A binder for this site has to reconcile two kinds of chemistry: tryptophan, tyrosine and valine side chains that offer nonpolar surface, and lysines, arginines and aspartates that are costly to strip of water without a polar partner. The target is a DUF6922 domain-containing protein from Bacteroidales, and the binder is a nanobody. All structures and effects of sequence changes here are inferred by computation, not measured.

Target sequence: MTANECINTFSNHLFWDVHKEDIDIDRHSKYIIKRVLEYGVWNDWMVLRIYYGLPRIVEEVKKMRDLEPRALAYIASISNTPKEEFRCYTYQHSIPQHWNF

Starting nanobody: QLQLVETGGGLVKPGGSLRLSCVVSGFPSYFRSMAWVRQAPGKELEWVSSINDEIDLVYYEDSVKGRFTISTDNAKNTLYLQMSSLKPEDTAVYYCARRDYYSRTYDYWGQGTQVTVSS

In silico complex, binder last:
């Protein structure tokens, strides 16, 4: 699957804030991975996994500063990776309780 | 609570320049999809510019293209709008806002900062 074919296969709703044609799948991997994990349908996840592979997806997620808790739980579970290895988990749990968002 | 505070507005002559700042505080401190929106007296809200800071893509309303520049500084948790070649029709209250995925509208707004362009 070419980079252009891959981008065109993702659901259009994932990229509501940019034009899809401005996205580069290799340069913008963290952005794409986050959108698929937070808002994608099953087909979007399958395309993501085929193109990047699970090891790279996990590596990129570990670097994210924020990620929806359900999306984080999913990626941690399927990769058998402790949540504590992810920056977005550690950051959320370092915030005082009275600052809940 | 997430809070947005705009500063940098003021009175300026046509052709002049201003830089608006929007400081983001509270949780989370990083941006997602941010925008500048303005409202002139007696008019509807008008989208001016937007940025996705994860991908460094920016967009502008046609009437401000080439005159305004949107940017972010993550170290200062600040969104900027550099305005140049200002015209009387740019007179408005300028708001910074964060875009929401589900509603496709803005879920957090600043208080606004007044920009007045007149001789």
């Amino acid at each position: 699957m070419t980079a252009n074919e891959c981008i065109n296969t993702f659901s259009n709703h994932l990229f509501w804030d940019v034009h899809k044609e401005d996205i580069d799948i290799d340069r913008h991997s963290k952005y794409i991975i986050k959108r698929v994990l937070e808002y994608g349908v099953w087909n979007d996840w399958m395309v993501l996994r085929i193109y990047y592979g699970l090891p790279r997806i996990v590596e990129e997620v570990k670097k994210m500063r924020d990620l929806e808790p359900r999306a984080l739980a999913y990626i941690a579970s399927i990769s058998n990776t402790p949540k504590e290895e992810f920056r977005c988990y550690t950051y959320q749990h370092s915030i005082p309780q009275h600052w809940n968002f | 609570q997430l809070q947005l505070v705009e500063t940098g507005g003021g009175l300026v002559k046509p052709g002049g320049s201003l830089r608006l700042s929007c400081v983001v505080s509270g949780f989370p401190s990083y941006f997602r999809s941010m925008a500048w929106v303005r409202q002139a007296p007696g008019k509807e809200l008008e989208w001016v510019s937007s940025i996705n800071d994860e991908i460094d893509l920016v967009y502008y309303e046609d009437s401000v293209k080439g005159r305004f520049t949107i940017s972010t500084d993550n170290a200062k948790n600040t969104l900027y709008l550099q305005m140049s070649s200002l015209k009387p029709e740019d007179t408005a209250v300028y708001y910074c806002a964060r875009r929401d995925y589900y509603s496709r509208t803005y879920d957090y707004w600043g208080q606004g900062t007044q920009v007045t362009v007149s001789s």

Numbering runs sequentially along each chain rather than following an antibody scheme. Each step modifies the parent sequence, meaning the best design so far.

## Step 1: Positions 32, 59 and 101

With Arg32Met, Tyr59Leu and Tyr101Phe, the binder is expected to bind less tightly. In the parent sequence, Arg32 forms salt bridges with target Glu38 and Asp66, Tyr59 hydrogen-bonds to target Asp22 and the His19 backbone, and Tyr101 hydrogen-bonds to target His13. The replacements lack those polar groups, a plausible cost, but the variant cannot be placed reliably on the target.

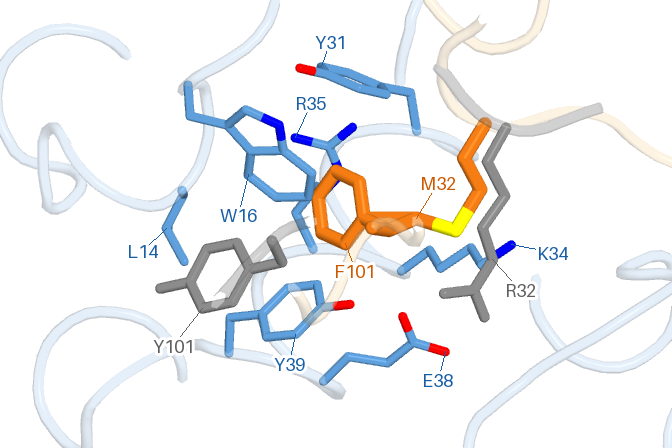
Tyr101Phe and Arg32Met are overlaid on the parent pose near target Trp16, Lys34, Glu38 and Tyr39, with old side chains gray, new ones orange and target residues blue. Only one of the repeated predictions is pictured each time, with dashes for its possible hydrogen bonds; a bond that most other predictions lack is treated as absent in the text.

## Step 2: Position 27

The predicted outcome of Phe27Leu for engagement of the target is essentially no change. In CDR1, Phe27 rests against target Tyr91 and Ile95, whereas leucine finds no consistent partner, so that packing seems to contribute little. The parent sequence stays.

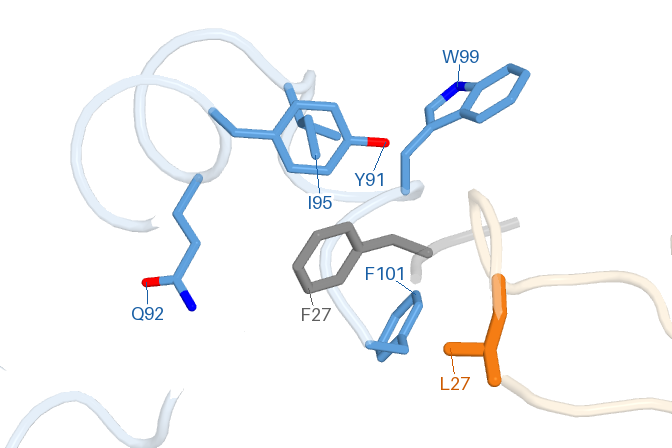
Phe27Leu is shown with target Tyr91, Ile95 and Trp99.

## Step 3: Position 102

Introducing Tyr102Pro is predicted to raise binding greatly. Both residues lie against target Tyr39, so the contacts alone do not explain the gain. Proline restricts the backbone and may hold CDR3 in a suitable shape. This variant becomes the parent sequence.

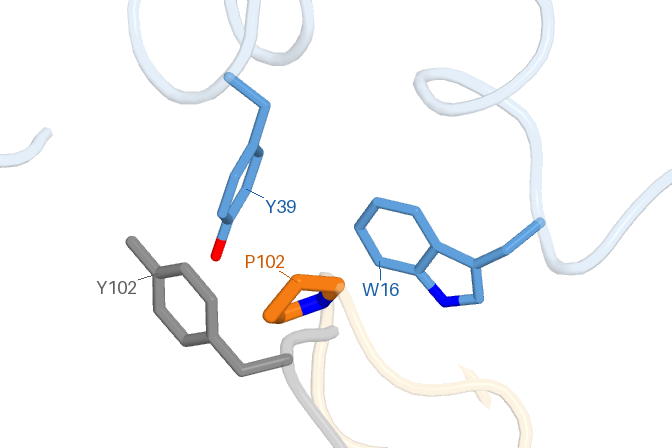
Tyr102Pro is shown beside target Trp16 and Tyr39.

## Step 4: Positions 27, 32, 55 and 100

With Phe27Ala, Arg32Ser, Ile55Val and Asp100Glu, the binder is expected to bind about as tightly. Position 27 loses its packing, and position 32 loses both a salt bridge to target Asp66 and a likely repulsion from target Lys34. Val55 still meets target His28 and Tyr31, while position 100 remains peripheral. New hydrogen bonds from binder Ser33 and Arg99 may offset the losses. None of the substitutions is kept.

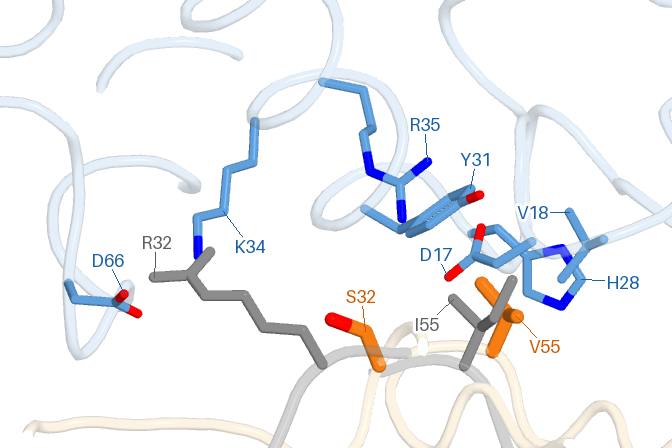
Ile55Val and Arg32Ser are shown with target His28, Tyr31, Lys34 and Asp66.

## Step 5: Position 101

The modelled outcome of Tyr101Pro is no real change in engagement. Tyrosine touches target Trp16 and Tyr39, and proline retains only Trp16, suggesting that the aromatic ring is dispensable here. The parent sequence is unchanged.

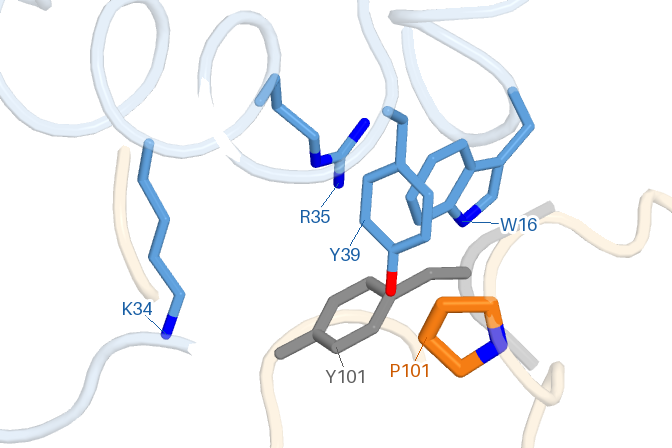
Tyr101Pro is shown near target Trp16 and Tyr39.

## Step 6: Positions 30, 55 and 99

Introducing Tyr30Lys, Ile55Met and Arg99His is predicted to lower binding. Tyr30 lies against target Arg65 and Asp66, but lysine makes no lasting contact, perhaps because its charge is unwelcome near the arginine. Met55 additionally reaches target Ile23, and His99 settles against target Trp16. The set is dropped despite these added contacts, and the loss cannot be assigned to one substitution.

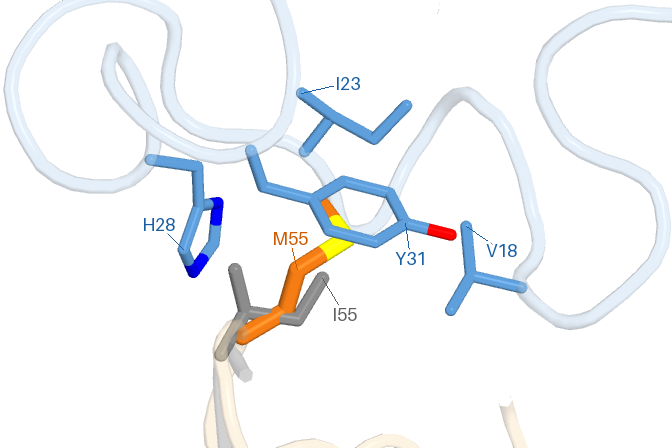
Ile55Met is shown among target Val18, Ile23, His28 and Tyr31.

## Step 7: Positions 27, 30 and 102

With Phe27Thr, Tyr30Lys and Pro102Thr, the binder is expected to bind less tightly. Thr27 only grazes target Phe101, Lys30 again lacks a partner, and Thr102 gives up target Tyr39. Since position 27 tolerates other replacements, losing Tyr30 or Pro102 is the likelier cause. The parent sequence stands.

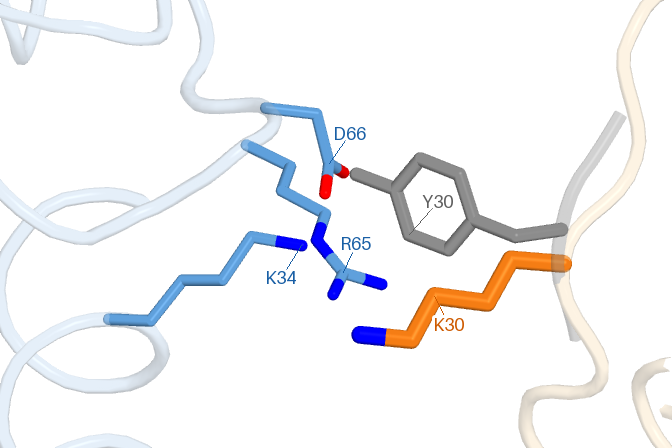
Tyr30Lys is shown with target Lys34, Arg65 and Asp66.

## Step 8: Position 103

For Ser103Thr, the computed outcome is about the same engagement. Neither side chain holds a contact with the target, and although neighboring Pro102 picks up target His13, the substitution is not adopted.

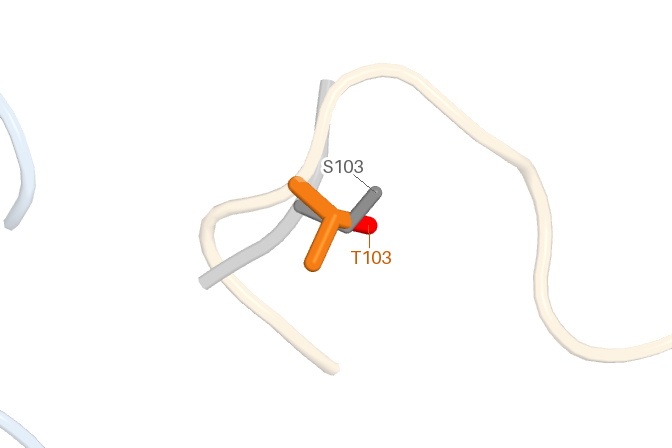
Ser103Thr is shown with no target residue near enough to draw.

## Step 9: Positions 31, 52, 57 and 101

Introducing Phe31Asp, Asn52Gln, Leu57Ile and Tyr101Pro is predicted to raise binding. Where Phe31 has no stable partner, Asp31 forms a salt bridge with target Arg35, though it also approaches the like-charged target Glu38. In CDR2, the longer Gln52 preserves the hydrogen bond to target Asp17 and reaches target Tyr31. Ile57 keeps leucine's contacts with target Val18 and Asp22, and Pro101 rests on target Trp16.

The new charge pair is an attractive explanation, but the pose also shifts and the credit cannot be divided. All four substitutions enter the parent sequence.

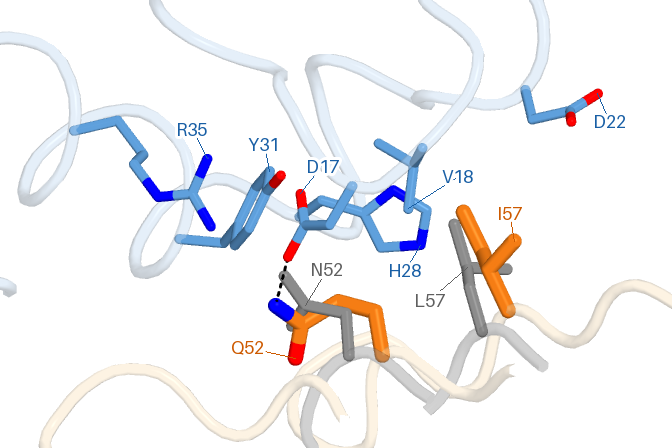
Asn52Gln and Leu57Ile are shown with target Asp17, Val18, Asp22 and Tyr31.

## Step 10: Positions 28, 32 and 103

With Pro28Ile, Arg32Ala and Ser103Thr, the binder is expected to bind more tightly. Position 28 gains a backbone hydrogen bond to target Arg65. Nearby, Ser29 now bonds to target Asp66, and Tyr30 to the backbone of target Lys30. Arg32 has already lost its partners in this pose, and position 103 only brushes target Trp16 either way. Removing the proline may let CDR1 settle against the target, although that is not tested alone. All three are carried forward.

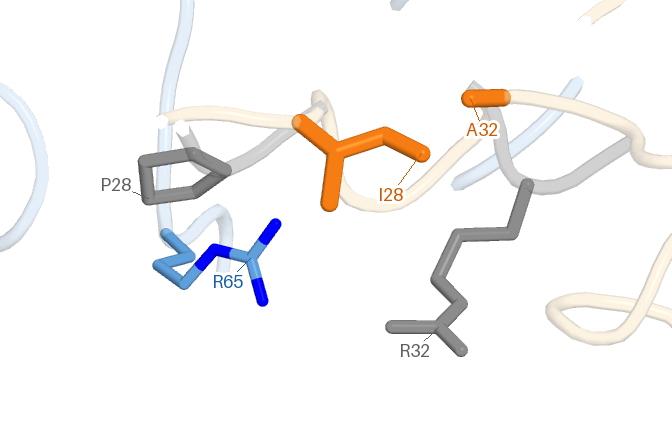
Pro28Ile and Arg32Ala are shown with target Arg65.

## Step 11: Position 54

The predicted outcome of Glu54Asp is a large loss of engagement. Glu54 forms a salt bridge with target Lys30 and lies against target Tyr31, and aspartate does neither. The pose shifts, and binder Tyr30 loses contacts too. The charge is unchanged but the side chain is one methylene shorter, so reach appears to be what matters. Glu54 stays.

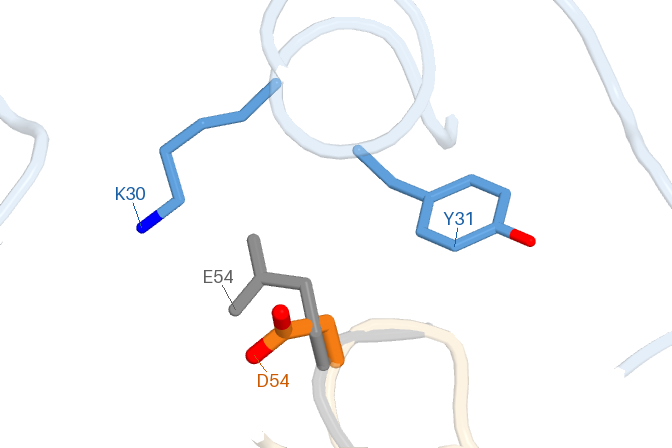
Glu54Asp is shown beside target Lys30 and Tyr31.

## Step 12: Position 59

Introducing Tyr59Leu is expected to lower binding. Tyrosine covers target Val18 and His19 while hydrogen-bonding to the His19 backbone and to target Asp22. Leucine retains only the packing against His19, which suggests that nonpolar bulk cannot replace a ring tipped with a hydroxyl. The parent sequence keeps Tyr59.

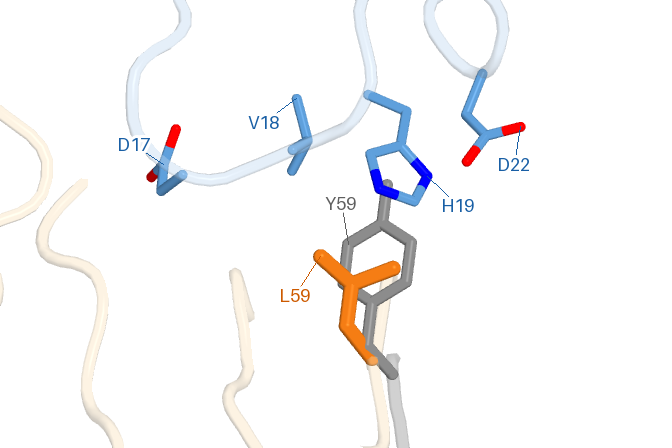
Tyr59Leu is shown with target Val18, His19 and Asp22.

## Step 13: Positions 30, 31, 32 and 103

With Tyr30Gly, Asp31Leu, Ala32Ser and Thr103Ser, the binder is expected to bind far less tightly. Gly30 loses tyrosine's packing against target Lys30, Lys34 and Met64, and Leu31 cannot form aspartate's salt bridges to target Lys34 and Arg35. Binder Glu54 also loses its salt bridge. Positions 32 and 103 hardly engage either way, so the first two substitutions are the likely cause. The variant is discarded.

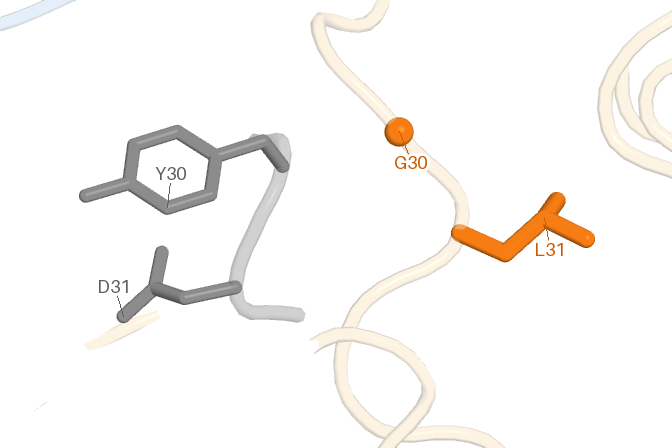
Tyr30Gly and Asp31Leu are shown with the old binder overlaid on the new pose and no target residue near enough to draw.

## Step 14: Positions 27, 33, 57 and 59

For Phe27Met, Ser33Glu, Ile57Ser and Tyr59Phe, the modelled outcome is a severe loss of engagement. No dependable pose emerges, so any explanation rests on the parent sequence, which is retained. Glu33 would put a negative charge beside target Asp17, serine's hydrogen-bond partner. Ser57 offers less surface to target Val18, Phe59 lacks the bonding hydroxyl, and Met27 replaces a ring that touches target Asp66 and Phe101.

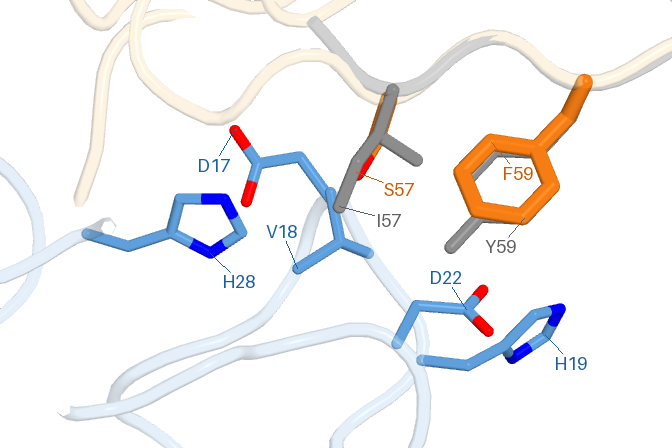
Tyr59Phe and Ile57Ser are overlaid on the parent pose near target Val18, His19 and Asp22.

## Step 15: Positions 28, 31, 33 and 59

Introducing Ile28Tyr, Asp31Tyr, Ser33Lys and Tyr59Gln is predicted to lower binding sharply. The new contacts are too uncertain to read. The set removes the Asp31 charge and the Tyr59 ring, and adds bulk beside target Arg65 and Asp17. Lys33 could in principle pair with that aspartate, but may not fit where serine does. None is kept.

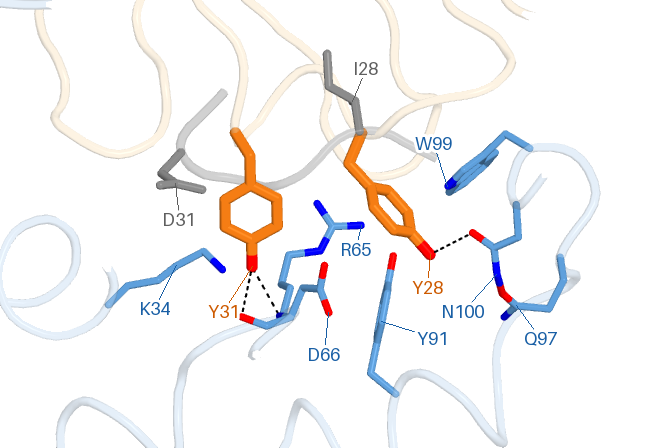
Asp31Tyr and Ile28Tyr are shown with target Lys34, Arg65, Asp66 and Trp99.

## Step 16: Positions 55, 102 and 103

With Ile55Thr, Pro102Glu and Thr103Ala, the binder is expected to bind much less tightly. In the parent sequence, Ile55 sits among target Val18, His28 and Tyr31, Pro102 lies against target Trp16 and Tyr39, and Thr103 is marginal. More polar residues probably suit those two largely nonpolar patches poorly, though there is no reliable pose to confirm it. The parent sequence stands.

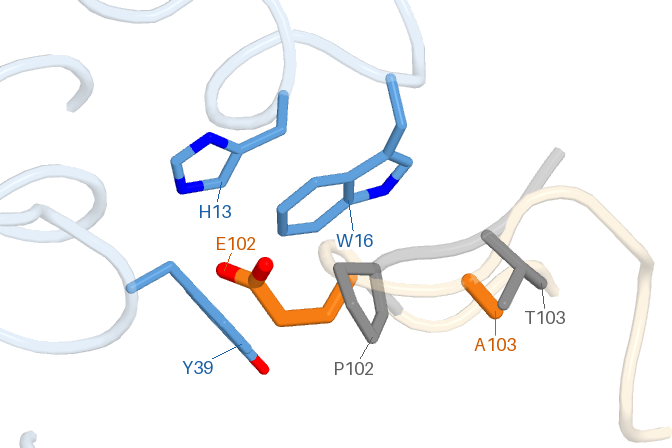
Pro102Glu and Thr103Ala are overlaid on the parent pose near target His13, Trp16 and Tyr39.

## What the predictions favor

The best design is the one from step 10, predicted to bind far better than the start. It carries Pro28Ile, Phe31Asp, Arg32Ala, Asn52Gln, Leu57Ile, Tyr101Pro, Tyr102Pro and Ser103Thr.

Final sequence: QLQLVETGGGLVKPGGSLRLSCVVSGFISYDASMAWVRQAPGKELEWVSSIQDEIDIVYYEDSVKGRFTISTDNAKNTLYLQMSSLKPEDTAVYYCARRDPPTRTYDYWGQGTQVTVSS

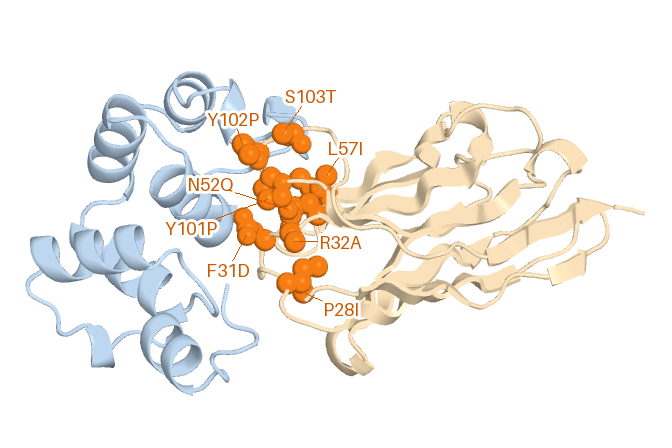
The final complex is shown with the target pale blue, the binder pale orange and the side chains changed from the start as orange spheres.

Against the target's basic helix, which carries Lys30, Lys34 and Arg35, the predictions favor acids with suitable reach: binder Glu54 and probably Asp31. Binder Tyr30 adds aromatic packing there, while positions 28 to 30 hydrogen-bond to the target loop bearing Arg65 and Asp66.

Around target Asp17, Val18 and Asp22, they favor neutral hydrogen-bonding side chains at binder Ser33, Gln52 and Tyr59, with nonpolar support from Ile55 and Ile57. Against target Trp16 and Tyr39, they favor proline at binder position 102, the only gain traced to a single substitution. Binder positions 27, 32, 101 and 103 appear more forgiving.

The clearest things to avoid are shortening Glu54 and replacing Tyr59 with leucine, each tested alone. Combined substitutions also argue, less specifically, against removing Tyr30 or Asp31, placing a long charged residue at 33, or putting polar side chains at 55, 57 and 102.